Interviewer: A phenylalanine sits among the strands of the site on our target, Immunity protein 50 of a polymorphic toxin system from the Rhizobium/Agrobacterium group. We begin with an 83-residue minibinder.

Target: MGNYFQQKTDGHSPCDQTCFVQMTDITFDSENVSLEMGFLELDPNDQRSTRWSVRLGIKHSTGCFSYLATDVWFDTDMWDKFRIDLSSKEPKILKLLDMSEYFRFVIERTATCFEITIQLHEPIISQGTIRLEAHLKSDLDGPFLRNLGDAFGACPKFW

Starting binder: NKKIEIDADDDDVGFSFEFGYDGDGKVEVIFKETDKDGKVLDEEKLKFDEPGVIEVIERNKKTKEELEIKLEITPNPENLKKK

Folding the sequences together gives this model.
Amino acid sequence: MGNYFQQKTDGHSPCDQTCFVQMTDITFDSENVSLEMGFLELDPNDQRSTRWSVRLGIKHSTGCFSYLATDVWFDTDMWDKFRIDLSSKEPKILKLLDMSEYFRFVIERTATCFEITIQLHEPIISQGTIRLEAHLKSDLDGPFLRNLGDAFGACPKFW
Amino acid sequence: NKKIEIDADDDDVGFSFEFGYDGDGKVEVIFKETDKDGKVLDEEKLKFDEPGVIEVIERNKKTKEELEIKLEITPNPENLKKK
Repeated sequence: MGNYFQQKTDGHSPCDQTCFVQMTDITFDSENVSLEMGFLELDPNDQRSTRWSVRLGIKHSTGCFSYLATDVWFDTDMWDKFRIDLSSKEPKILKLLDMSEYFRFVIERTATCFEITIQLHEPIISQGTIRLEAHLKSDLDGPFLRNLGDAFGACPKFW
Repeated sequence: NKKIEIDADDDDVGFSFEFGYDGDGKVEVIFKETDKDGKVLDEEKLKFDEPGVIEVIERNKKTKEELEIKLEITPNPENLKKK
């Protein structure tokens, strides 16, 4: 569970009435990053915009930042490119970018290491904004990128 | 602005953040120092009435991995100084 959102129980829980929590299409977990994504809809008007639920955890040694959103939109061509790029072993920059600028997930891979930049933007409701930026750098010896590619590769294509 | 550096090899102490808003419309960040079991050892409240940054850097000397987290906080100026 997200530990940074459990500070109070004043009835602001968004998942009391939702059923989508049990259906995830992408599940990825690692030492520093966890990601769960579920497809929610394809925009019937343009047939190219997809809405997803996203749960992202950024874990450090004794704690976690948690992000949950149910209105993250991805363009189908950009999504497909990101999925294909994850299966490649060539050095490149891989981008999964939300159309509304709430969620940006960028991987830069060289021959010897990778760096992930995650940018999360909590929407302004009335009190202000919080932007989170996280950078993770690691070598290529572990299974991180392969496991991430497997998670996206297992996701059904809904368009 | 606040900067926190964590050496993952010395993991007897942890940190967490909680976010909120006070009655004056400021963004409040509650920083907690915890032990390995999650018990709160210390707590600090940071209030933002102008843009600010909290930065956390964690380094693991055994794996040479580095994690940097930057939180940029921007209070809504229309909620400030209304009284």

How do they meet?

Designer: That residue, target F65, touches side chains from binder strands 2 and 6, and strand 6 pairs with the target's backbone from T129 to K137. All structures and binding effects here are computed predictions, not laboratory measurements.

Interviewer: The first mutant is L71→R, in strand 6, where leucine rests against target F65 and L132. What happens?

Designer: It is predicted to be damaging. No reliable pose emerges, probably because a charge suits this hydrophobic patch poorly.

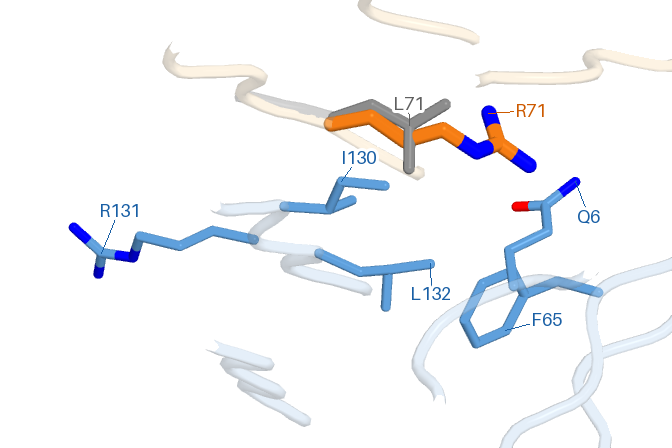
L71→R near target F65, I130 and L132, with the old side chain gray, the new one orange and target residues blue. In every panel, a dashed line is a polar contact in that particular model; only those that persist from model to model count as bonds in the text.

Interviewer: And E72→W? The glutamate pairs its backbone with target R131 and lies near the like charge of target E133.

Designer: It scores level with the baseline, our best design so far, which stays. Tryptophan keeps the pairing and lies across both residues. Removing the like charge brings no evident gain, so the backbone may matter more here.

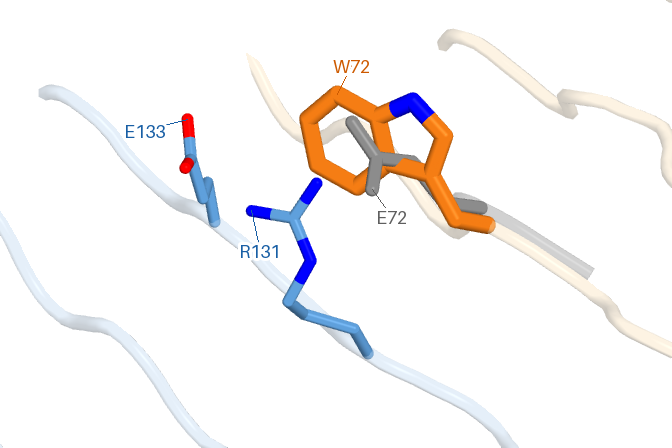
E72→W with target R131 and E133.

Interviewer: What about N60→D, in strand 5, where asparagine has no lasting target contact?

Designer: It comes out far ahead in the prediction and becomes the baseline. Aspartate makes no lasting contact either, but the pose shifts. Binder F15 now pairs its backbone with target T62, and binder F17 with target C64 and S66, while binder Y21 leaves target Q127. Better strand pairing may explain the gain, though how the mutation causes it is unclear.

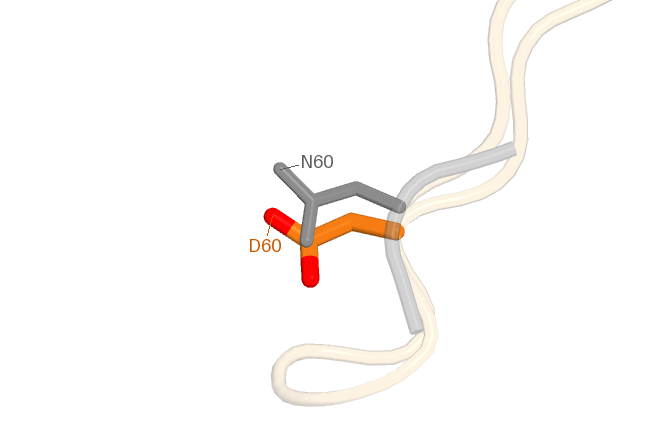
N60→D, with no target residue close enough to draw.

Interviewer: Next is F15→M, in strand 2. The phenylalanine touches target H60 and F65, with backbone hydrogen bonds to H60 and T62.

Designer: That is predicted to be tolerated, without displacing the baseline. Methionine keeps only the T62 pairing, and binder L67 loses target L136. The ring's contacts seem dispensable in this setting.

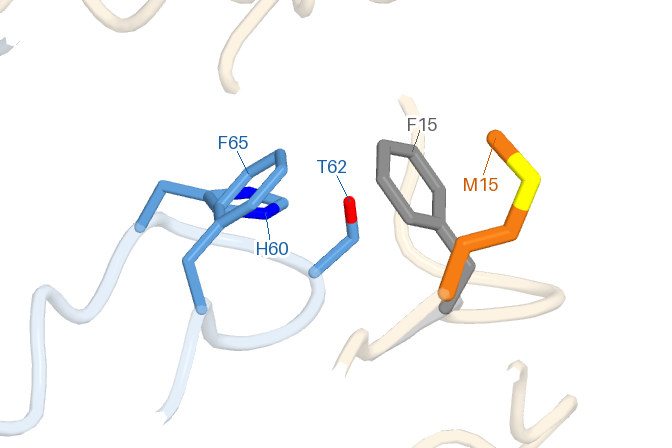
F15→M with target H60, T62 and F65.

Interviewer: And K26→D, at a loop lysine with no stable hold on the target?

Designer: The prediction is essentially unchanged, so lysine stays. Aspartate also stays clear, which may be why reversing the charge matters little. Binder T34 gains a hydrogen bond to target T62 as binder F15 loses its pairing there.

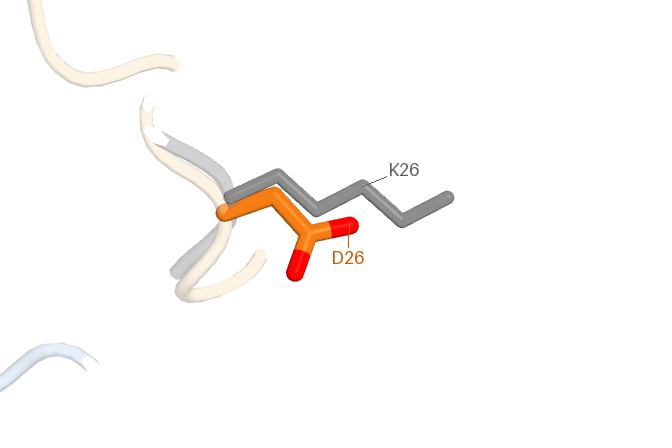
K26→D, with the old binder laid onto the new pose and no target residue close enough to draw.

Interviewer: F19→V changes a strand 2 residue that pairs with target S66 and L68 and contacts S66, Y67, L120, I130 and L132. How does it fare?

Designer: It scores far below the baseline, and the complex cannot be placed with confidence. Valine is presumably too short to span the broad, mostly hydrophobic surface that the ring covers.

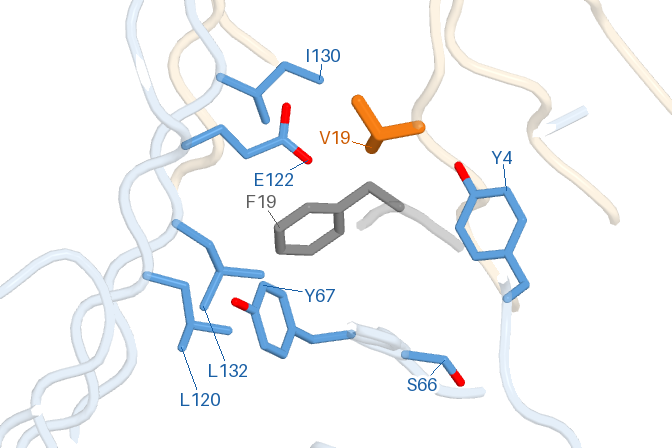
F19→V, laid onto the earlier design's pose, with target residues including Y67, L120, I130 and L132.

Interviewer: Then E58→H, in strand 5. The glutamate lies against target H60 and S61, hydrogen bonding to the serine's side chain and backbone.

Designer: This is predicted to be very damaging, and it leaves no dependable pose. Histidine probably cannot reproduce the carboxylate's hydrogen bonds.

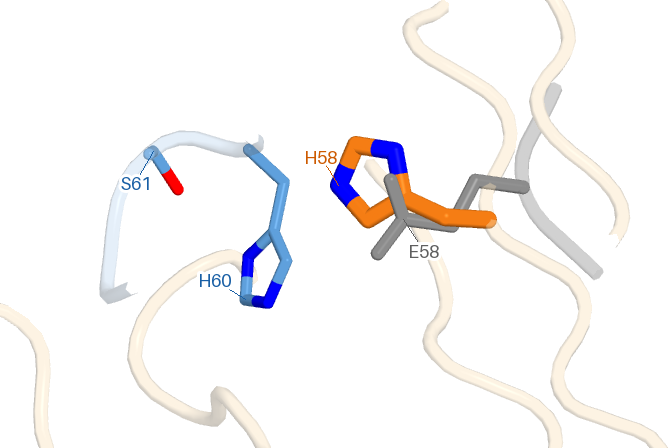
E58→H with target H60 and S61.

Interviewer: What of I73→Y, in strand 6, where isoleucine only grazes target T129?

Designer: It is predicted to be highly advantageous, and the baseline now carries N60→D/I73→Y. Tyrosine itself merely brushes target T129 and I130. Elsewhere, binder V13 gains a backbone hydrogen bond to target T62, binder F15 meets target G63, and binder F17 reaches target L132. Binder F19, Y21 and V29 lose their packing with target S66, D71 and I130, respectively. The benefit may be an indirect resettling of the sheet, since tyrosine's own contacts don't explain it.

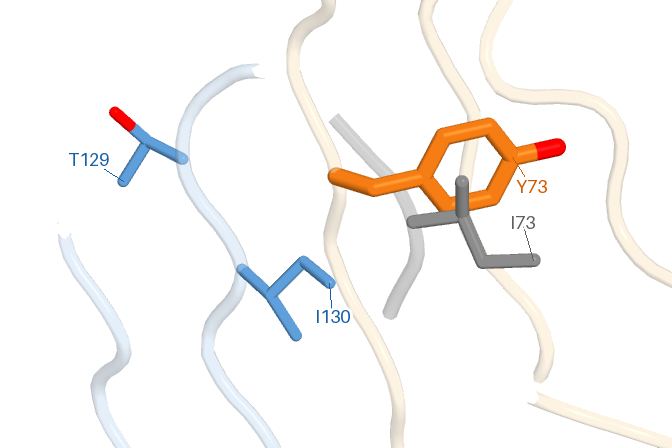
I73→Y with target T129 and I130.

Interviewer: Now F15→H. In this baseline, the phenylalanine pairs with target T62 and C64 and sits against G63.

Designer: The mutant comes out far behind in the prediction. Histidine only skims target T62 and G63. Binder Y21 gains target E122, but hydrogen bonds vanish from binder V13, F17 and E65 to target T62, S66 and D139, respectively. A polar ring may seat this strand poorly.

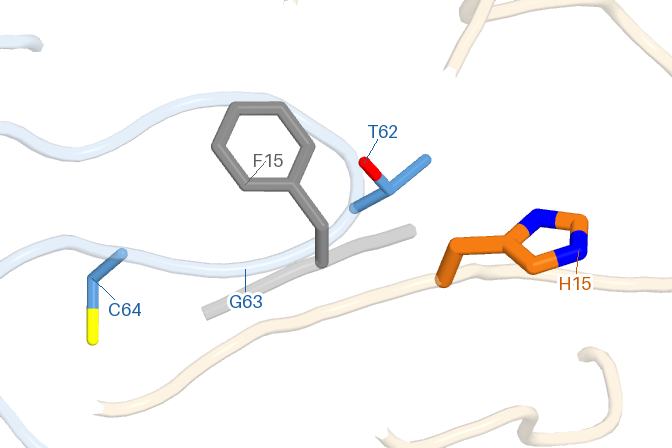
F15→H with target T62, G63 and C64.

Interviewer: And F15→V, replacing that same ring beside target G63?

Designer: It scores far below the baseline too. Valine keeps the pairing with target C64 and bonds to H60 through its backbone, but the T62 pairing goes. Binder F17 also loses target L132, and binder F19 its pairing with target L68. Since methionine is tolerated, albeit on an earlier baseline, the position may need both length and nonpolar character.

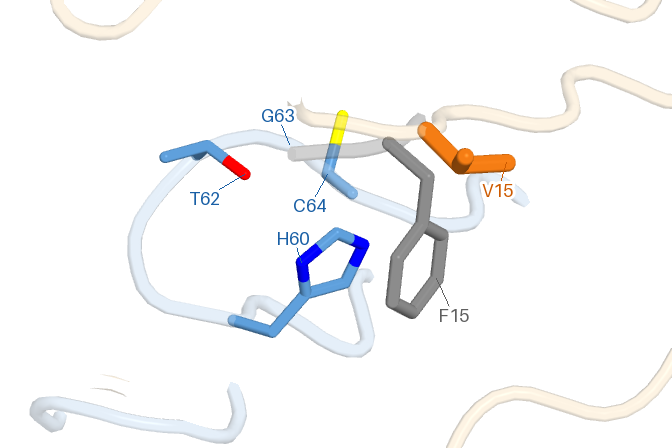
F15→V with target H60, T62, G63 and C64.

Interviewer: What does S16→Q do next door, where serine lightly contacts target C64?

Designer: It comes out about even in the prediction, and serine is retained. Glutamine makes the same faint contact, suggesting that this side chain contributes little.

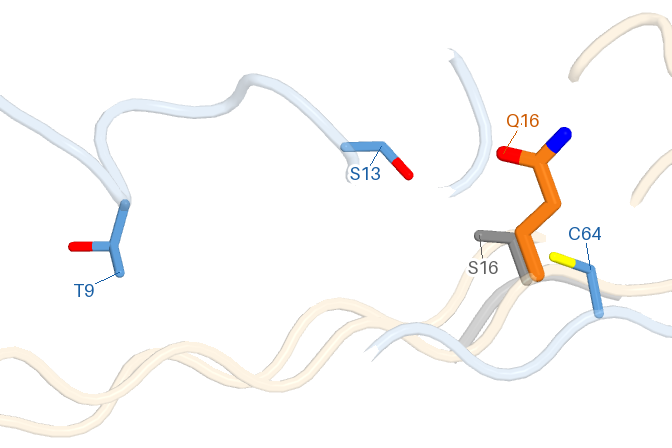
S16→Q with target T9, S13 and C64.

Interviewer: And A8→I, at a loop alanine just within reach of target S61?

Designer: The mutation is predicted to be severely damaging. Isoleucine holds no lasting contact and the pose moves, parting binder V13, F15 and F17 from target T62, G63 and L132, respectively. Binder E65 also nears the like charge of target E31. The branched bulk may disturb the loop leading into strand 2.

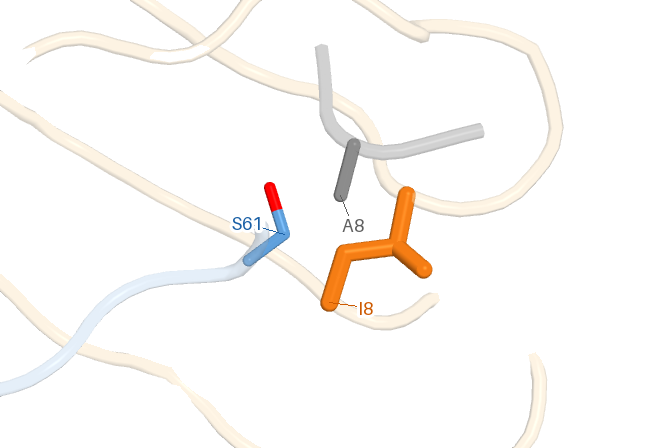
A8→I with target S61.

Interviewer: F17→L alters a strand 2 residue that pairs with target C64 and S66 and nestles against F65 and L132. What follows?

Designer: It falls far behind in the prediction. The pose shifts, leucine keeps no regular target contact, and binder V13 and V27 lose their hydrogen bonds to target T62 and Q127. Hydrophobicity alone seems insufficient, and the larger, flat ring may hold the strand in place.

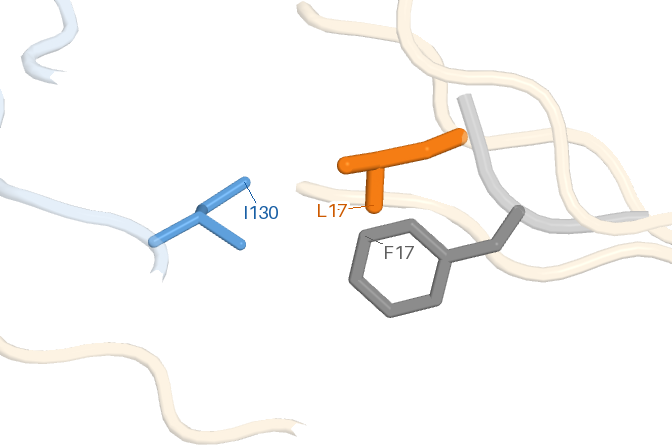
F17→L, with the old binder laid onto the new pose and target I130 drawn.

Interviewer: How about E58→H on the present baseline, where glutamate hydrogen bonds to target H60 and S61?

Designer: Again it scores far below. Histidine leans on target H60 but makes neither bond, and binder E65 loses its bonds to target H60 and D139. New contacts from binder Y73 to target Q127 and G128 don't compensate. Both results point to a need for the carboxylate.

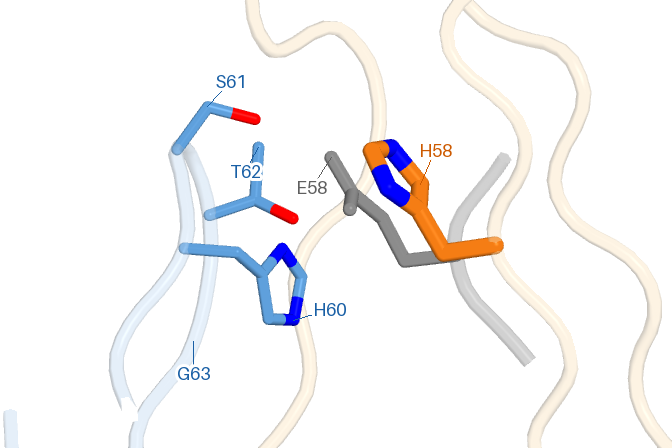
E58→H with target H60, S61, T62 and G63.

Interviewer: And V27→S, in strand 3? The valine touches target I130, and its backbone bonds to target Q127.

Designer: The predicted damage is large. Serine contacts target I124 instead. Binder V29 takes up target I130, but binder V13, F15 and F17 lose target T62, G63 and L132, respectively. A small polar group probably covers I130 poorly, with effects that spread across the sheet.

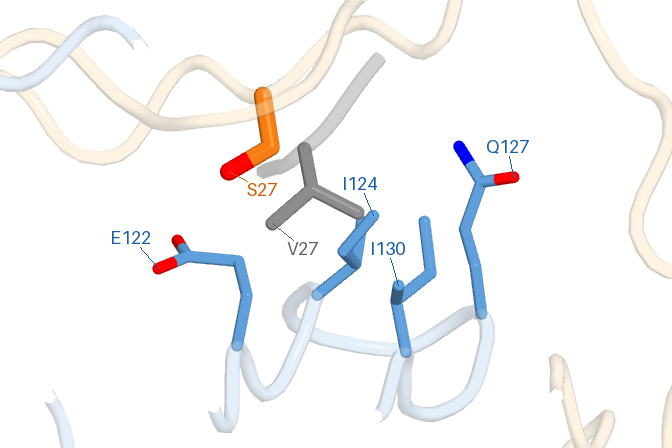
V27→S with target E122, I124, Q127 and I130.

Interviewer: Which design is best overall?

Designer: N60→D/I73→Y, which scores far above the start and has a confidently modelled interface.

Final binder: NKKIEIDADDDDVGFSFEFGYDGDGKVEVIFKETDKDGKVLDEEKLKFDEPGVIEVIERDKKTKEELEIKLEYTPNPENLKKK

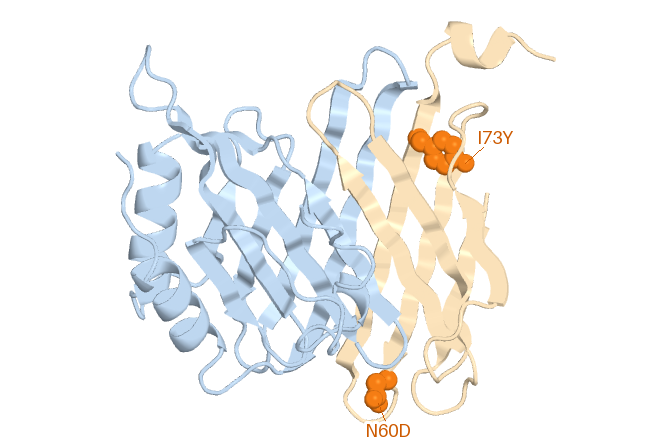
The final complex, with the target pale blue, the binder pale orange and side chains that differ from the start as orange spheres.

Interviewer: So what does this target want from a binder?

Designer: The predictions favor backbone pairing along two edges, binder strand 2 with target T62 to L68 and strand 6 with target T129 to K137. Between them, binder F17, F19, V27, I69 and L71 cover the hydrophobic surface around target F65, I130 and L132.

On the binder, they favor aromatic rings at 17 and 19, a long nonpolar side chain at 15, a small one at 8, and glutamate at 58 for target H60 and S61. D60 and Y73 seem to help indirectly, while positions 16, 26 and 72 accept the substitutions tried. They disfavor shrinking the central rings, putting charged or polar groups at 71 or 27, adding bulk at 8, and histidine at 15 or 58.